The target is YdhG-like domain-containing protein.

Target sequence: MAPPKKKTATKRAASKKTGRPKPAAKKSAAKTSAAKTIPTEVSVKDFVASVENPKRRADAQAALSMYKAITGAEPKMWGPSIIGYGSYHYKYESGREGDMCAAGFSPRGSAMVFYIMGGVPEGDPLYARLGKHRLGKSCLYVNRLEDIDADVLRRIIARSWAYMMKAYPHRK

Starting binder sequence: QSEEIREIIERIETEELTPEQLLALFERLAEALIAGASKEDLEQAYRLLESDRGDEIEAHFPDLYFRFSAFVEYKLDKQ

Structure prediction before any mutation:
């Protein structure tokens, strides 16, 4: 399923450019610095090695292998915890723009989080076959990879990756 | 710090805001949470992201919504 909110919402953003106050130099610098606080210099290898829970670390290593096989890309850190693959440039009608990974995951204290950038379709039969999980709006939460069918997870991630590569042709 | 975080959240919850104004407040909130936040502050931010205000950010700025949501959830897991 295409992510329905992205398609409709991007068309409506054009109307509200004039409400922005003149930025104070210090606040503008801080906003720019906040955008730069998403580090790209921490290696993914070092981040995964820093995961203290050995079961979570092993799951992160398995996820690294799975995403490499699906995407053919090398991962980068996106912010403090997102291991991301690929990238695309977005530009809103307001003029605000930036880059984001096209696929990614994060090993967290209580779960593995898989970011389903292509969206999570309601009633998708793949999720019914996955095994134990929880869904947020666009995030898939899995306590342990051993709790789910790895081939189903691979299919979910691959479908989202393929959708993102096709749906946003300005992507790399 | 905590008082600044609560003030920003109150503005997000109560003011009539354009999508761009709403985003600017979410960015200020993220900066304040980085500088220092209690578990309660992070839980409030998470509820805000799951509210109609979070839905509004996702609708207009979906790529930034992923970043904000992932950051807040990450920080909560560190608590």
């Amino acid at each position: 399923m295409a992510p329905p909110k992205k398609k409709t919402a991007t068309k409506r953003a054009a109307s509200k450019k004039t409400g922005r106050p003149k930025p104070a130099a210090k606040k503008s610098a801080a906003k720019t610095s906040a955008a730069k606080t998403i580090p790209t210099e921490v290696s993914v290898k070092d981040f995964v090695a820093s995961v203290e829970n050995p079961k979570r670390r092993a799951d992160a290593q398995a996820a690294l292998s799975m995403y490499k096989a699906i995407t053919g890309a090398e991962p980068k850190m996106w912010g403090p915890s997102i291991i991301g693959y690929g990238s695309y440039h977005y530009k809103y009608e307001s003029g605000r723009e930036g880059d984001m990974c096209a696929a990614g995951f994060s090993p967290r204290g209580s779960a593995m989080v898989f970011y389903i950038m292509g969206g999570v379709p309601e009633g998708d039969p793949l999720y019914a076959r996955l095994g134990k999980h929880r869904l947020g709006k666009s995030c898939l939460y899995v306590n342990r990879l051993e709790d789910i069918d790895a081939d189903v997870l691979r299919r979910i991630i691959a479908r989202s990756w393929a959708y993102m590569m096709k749906a946003y042709p300005h992507r790399k | 710090q905590s008082e600044e975080i609560r003030e920003i959240i109150e503005r997000i919850e109560t003011e009539e805001l354009t999508p761009e104004q709403l985003l600017a407040l979410f960015e200020r909130l993220a900066e304040a949470l980085i500088a220092g936040a209690s578990k309660e502050d992070l839980e409030q931010a998470y509820r805000l992201l799951e509210s109609d205000r979070g839905d509004e950010i996702e609708a207009h700025f979906p790529d930034l919504y992923f970043r904000f949501s992932a950051f807040v959830e990450y920080k909560l897991d560190k608590q």

All structures and effects on binding here are computed predictions, not measurements.

Problem 1. What is your best estimate: does E73→R in the binder strengthen, weaken or preserve binding?

Solution. It greatly weakens predicted binding. Binder E73 forms a salt bridge with target R108 and a hydrogen bond with target Y141. Arginine probably brings like charges together, and the variant cannot be placed reliably on the target. The starting design remains the baseline, the best design so far, on which the next trial builds.

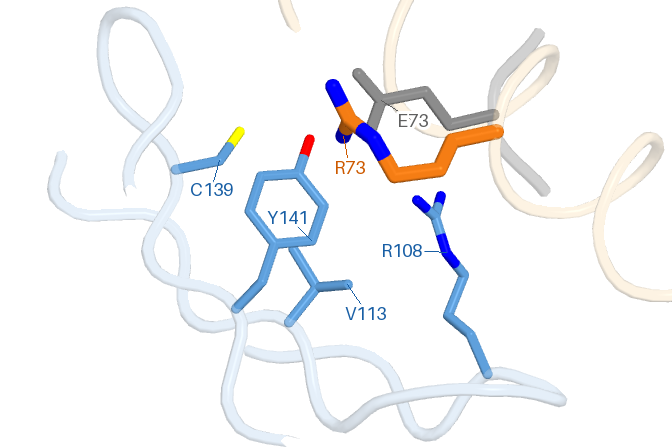
E73→R laid onto the earlier pose, with the old side chain gray, the new one orange and target R108, C139 and Y141 blue. Here and below, any dashes link polar atoms that lie close in one sampled model; the description keeps to bonds found in a majority of the models.

Problem 2. Does D63→P strengthen predicted binding?

Solution. Yes, greatly. Binder D63 hydrogen-bonds to target Y88 and Y92, whereas proline rests against target Y90 and M100, which may suit a nonpolar ring better than a charge. The binder also shifts, so that its E58 hydrogen-bonds to the backbone of target K137 and S138, which may contribute. P63 joins the baseline.

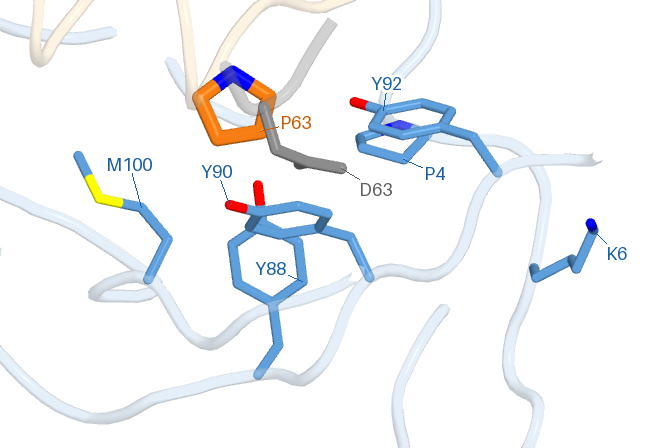
D63→P with target Y88, Y90, Y92 and M100.

Problem 3. Is this binder improved by E58→S?

Solution. It appears not; predicted binding hardly changes. Serine still touches target K137 but loses glutamate's hydrogen bonds to the backbone of target K137, S138 and C139. In the shifted pose, a salt bridge from binder D55 to target K137 may compensate. The baseline keeps E58.

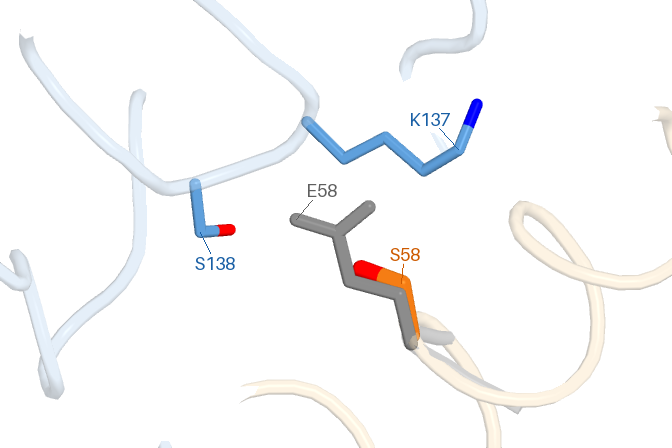
E58→S with target K137 and S138, the old binder laid onto the new pose.

Problem 4. Any predicted binding penalty from R67→I?

Solution. None, and no bonus either. Binder R67 touches target T37 and M100 and hydrogen-bonds to the backbone of target D99. Isoleucine keeps only the M100 contact, suggesting that the others are dispensable. R67 stays.

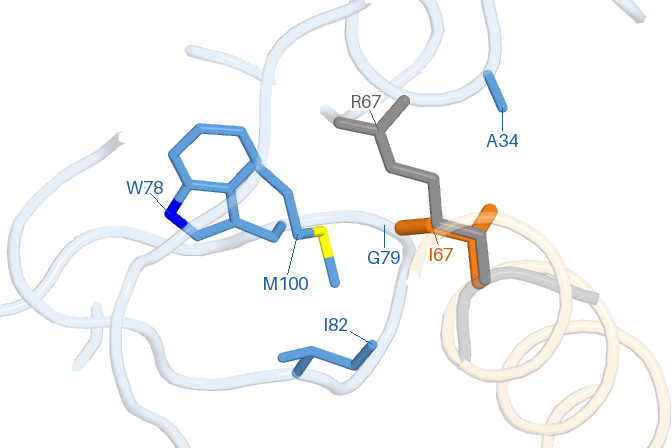
R67→I with target W78, I82 and M100, the old binder laid onto the new pose.

Problem 5. Would you expect Y65→L to strengthen, weaken or preserve binding?

Solution. It weakens it sharply, by this prediction. Binder Y65 lies against target C139, and with leucine no dependable complex emerges. That contact alone does not explain so large a loss. The baseline retains Y65.

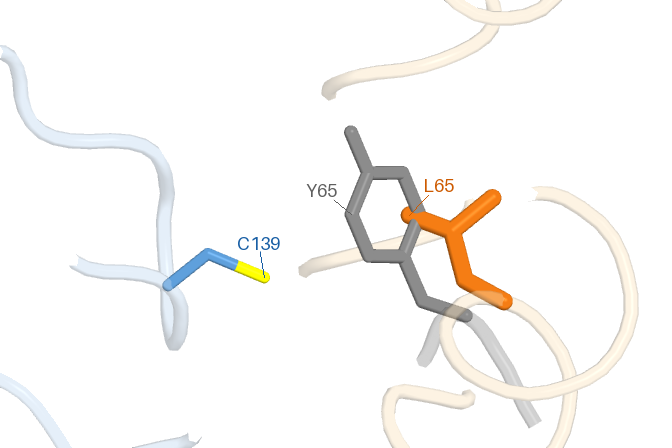
Y65→L with target C139.

Problem 6. Does E58→R strengthen modelled binding?

Solution. No, modelled binding gets weaker. Arginine still touches target K137 but gives up the hydrogen bonds to the target backbone. It cannot accept such bonds as glutamate does, and its positive charge may be unwelcome beside a lysine. E58 stays.

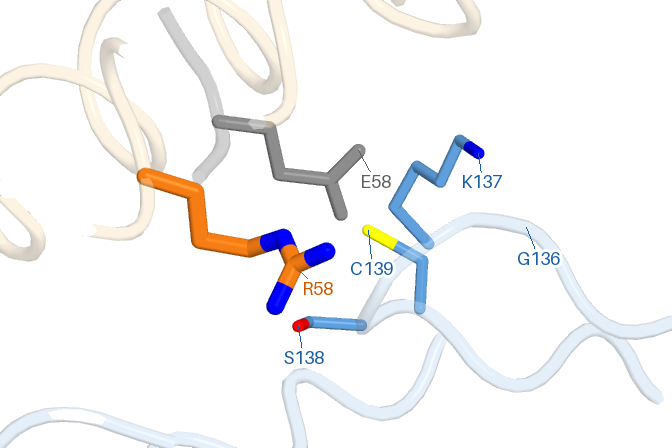
E58→R with target G136, K137, S138 and C139.

Problem 7. Is this binder improved by L64→K?

Solution. It appears not; predicted binding worsens greatly. Binder L64 only grazes target Y90, Y92 and R96, yet the lysine variant has no reliable placement. Repulsion from target R96 is a plausible cause. The baseline keeps L64.

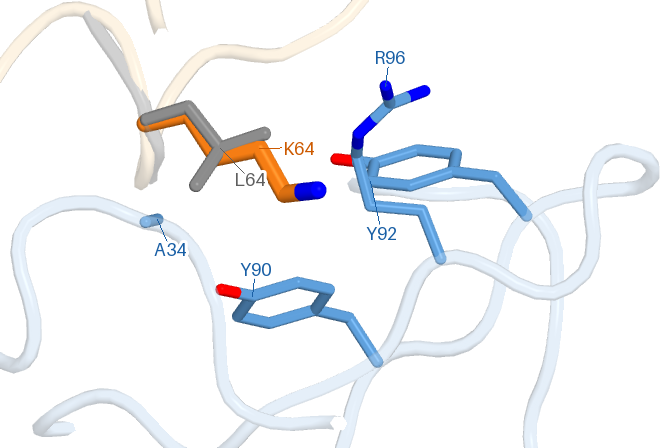
L64→K laid onto the earlier pose, with target Y90, Y92 and R96.

Problem 8. Any computed binding penalty from F66→I?

Solution. None; the prediction is a bonus. Isoleucine keeps phenylalanine's contacts with target M100, Y115 and M117 while drawing away from target S138 and C139. The smaller, branched side chain may fit this hydrophobic patch more comfortably. I66 is carried forward.

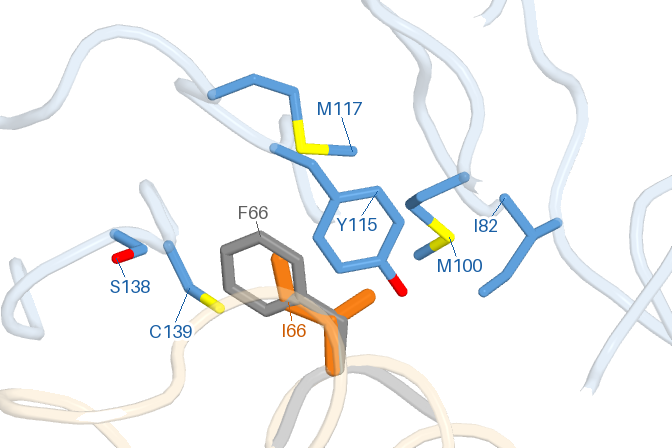
F66→I with target M100, Y115, M117, S138 and C139, the old binder laid onto the new pose.

Problem 9. By your estimate, does D55→E strengthen, weaken or preserve binding?

Solution. It preserves it, as computed. Either acid only brushes target K137, so the extra length seems to add nothing. The baseline is unchanged.

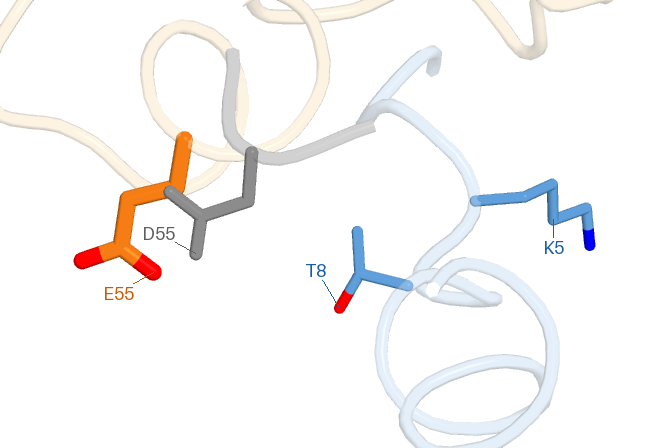
D55→E with target K5 and T8.

Problem 10. Does E58→D strengthen predicted binding?

Solution. No, predicted binding weakens. Aspartate hydrogen-bonds to target K137 and S138 but no longer reaches the backbone of target C139. The pose shifts, and binder R67 loses its contacts with target T37 and Y90. The shorter reach may be responsible. E58 is retained.

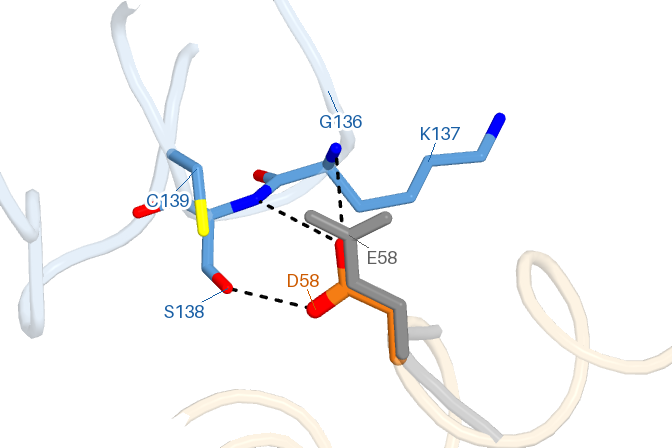
E58→D with target G136, K137, S138 and C139.

Problem 11. Is this binder improved by E73→H?

Solution. It appears so; predicted binding strengthens. Histidine stays against target R108, trading the salt bridge for a hydrogen bond. As the binder resettles, its S69 hydrogen-bonds to target R108 and its A70 backbone to target S81, although its R67 lets go of target T37 and Y90. The benefit may come from this wider rearrangement. H73 enters the baseline.

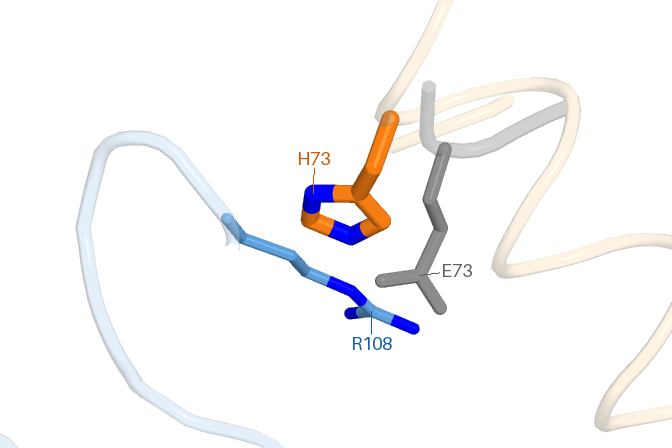
E73→H with target R108.

Problem 12. Any modelled binding penalty from D55→Q?

Solution. None, nor any bonus. Glutamine, like aspartate, makes only glancing contact with target K137, so the negative charge here seems to matter little. D55 stays.

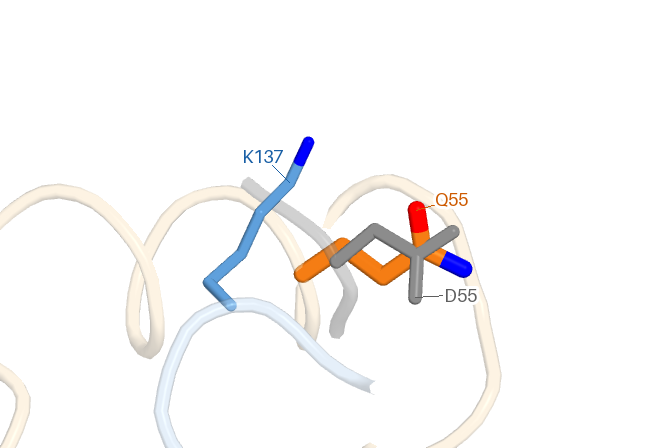
D55→Q with target K137.

Problem 13. Would you estimate that Q1→N strengthens, weakens or preserves binding?

Solution. It preserves it, by this prediction. The binder's first residue lies in a loop and makes no lasting contact with the target in either form. The replacement is not kept.

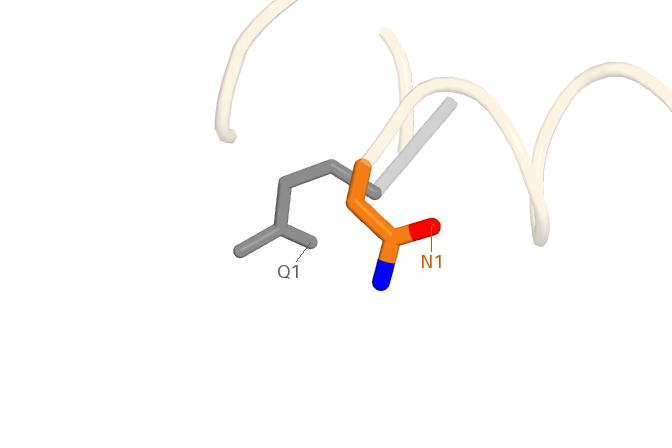
Q1→N, the old binder laid onto the new pose, with no target residue near enough to draw.

Problem 14. Does L64→E strengthen computed binding?

Solution. No, computed binding stays about the same. Leucine touches target Y90, while glutamate hydrogen-bonds to target Y90 and Y92. The cost of taking a charged group out of water may offset these bonds. The baseline keeps L64.

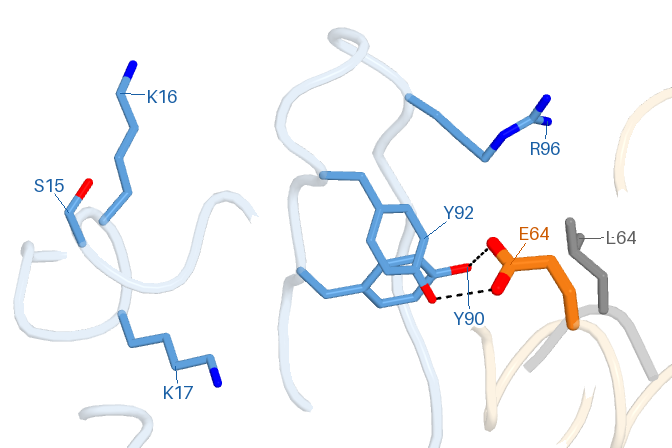
L64→E with target Y90, Y92 and R96.

Problem 15. Is this binder improved by E58→W?

Solution. It appears not; predicted binding worsens. Tryptophan leans on target K137 and S138 but makes none of glutamate's hydrogen bonds. Its bulk may drive the accompanying shift, in which binder Y65 leaves target C139 and binder S69 loses its bond to target R108. E58 stays.

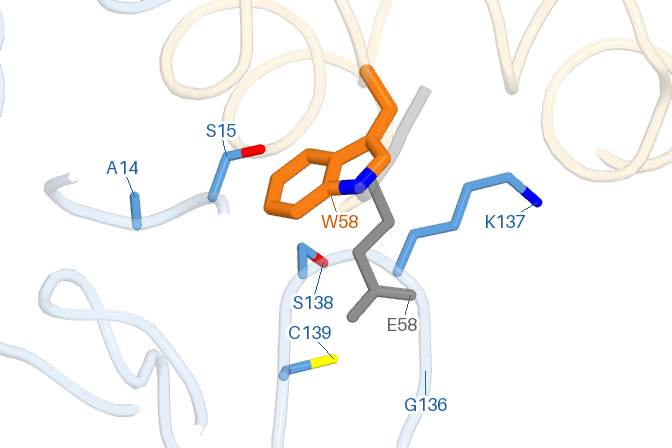
E58→W with target G136, K137, S138 and C139.

Problem 16. Any predicted binding penalty from E27→M?

Solution. None, and no gain either. E27, on the binder's second helix, forms a salt bridge with target R96, which methionine scarcely reaches. That bridge appears to contribute little. The baseline is unchanged.

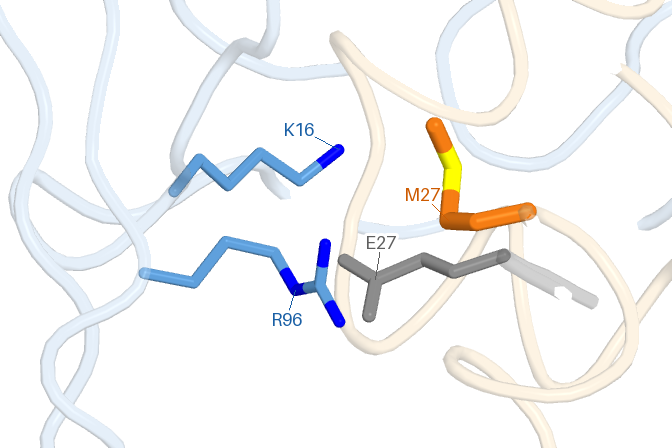
E27→M with target K16 and R96.

Problem 17. Is L64→Y expected to strengthen, weaken or preserve binding?

Solution. It preserves it, as modelled. Tyrosine extends leucine's contact with target Y90 to target Y92 and R96, and binder R67 gains a hydrogen bond to target Y90. The contacts do not explain why this brings no benefit. L64 stays.

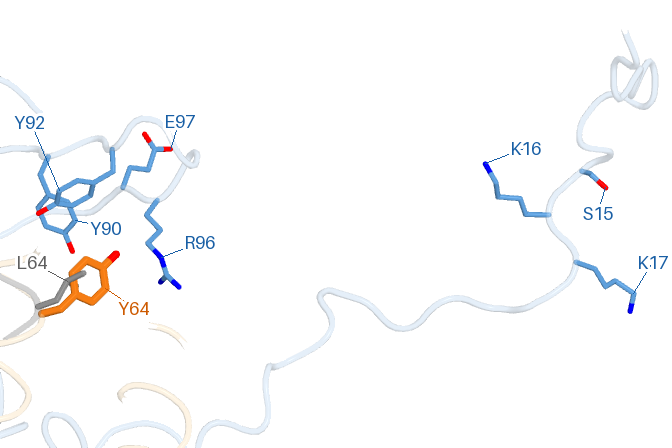
L64→Y with target Y90, Y92 and R96.

Problem 18. Does E58→D strengthen predicted binding now that the binder carries H73?

Solution. No, predicted binding stays about the same. Aspartate again keeps hydrogen bonds to target K137 and S138 and loses the one to target C139. This replacement carries a penalty in trial 10, so its cost seems to depend on the rest of the binder. The baseline keeps E58.

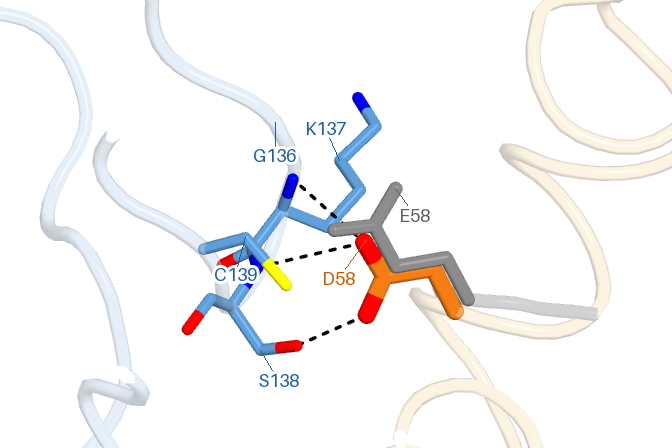
E58→D with target G136, K137, S138 and C139.

The best design in the series carries D63→P, F66→I and E73→H. It ranks far above the start, and its interface is predicted with confidence.

Final binder sequence: QSEEIREIIERIETEELTPEQLLALFERLAEALIAGASKEDLEQAYRLLESDRGDEIEAHFPPLYIRFSAFVHYKLDKQ

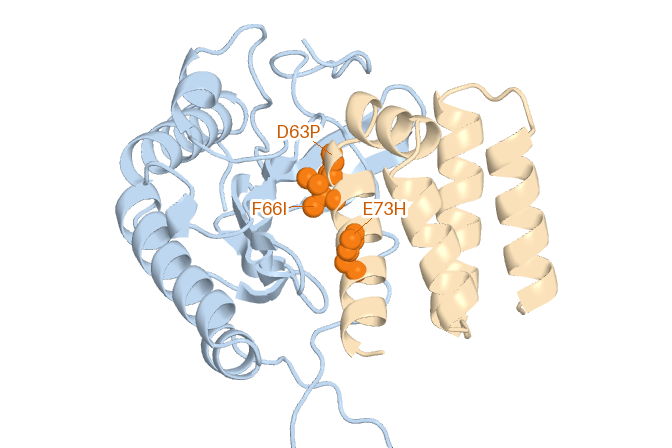
The whole final complex, with the target pale blue, the binder pale orange and the side chains that differ from the start as orange spheres.

The predictions favor an interface carried mainly by the binder's fifth helix. They prefer compact nonpolar side chains at binder positions 63 and 66: proline against target Y90 and M100, and isoleucine against target M100, Y115 and M117. Binder position 65, beside target C139, does far better with tyrosine than with leucine. Opposite target R108, binder position 73 does best with a hydrogen-bonding histidine, so a salt bridge is not required there.

On the binder's fourth helix, nothing tried beats E58, which reaches the target backbone from K137 to C139. Serine is tolerated in the one setting tried, and aspartate once H73 is present, while the larger arginine and tryptophan are disfavored.

Binder positions 1, 27, 55 and 67 accept the replacements tried, and position 64 accepts leucine, glutamate or tyrosine. The predictions argue against positive charge at binder positions 58, 64 and 73, which lie near target K137, R96 and R108, respectively.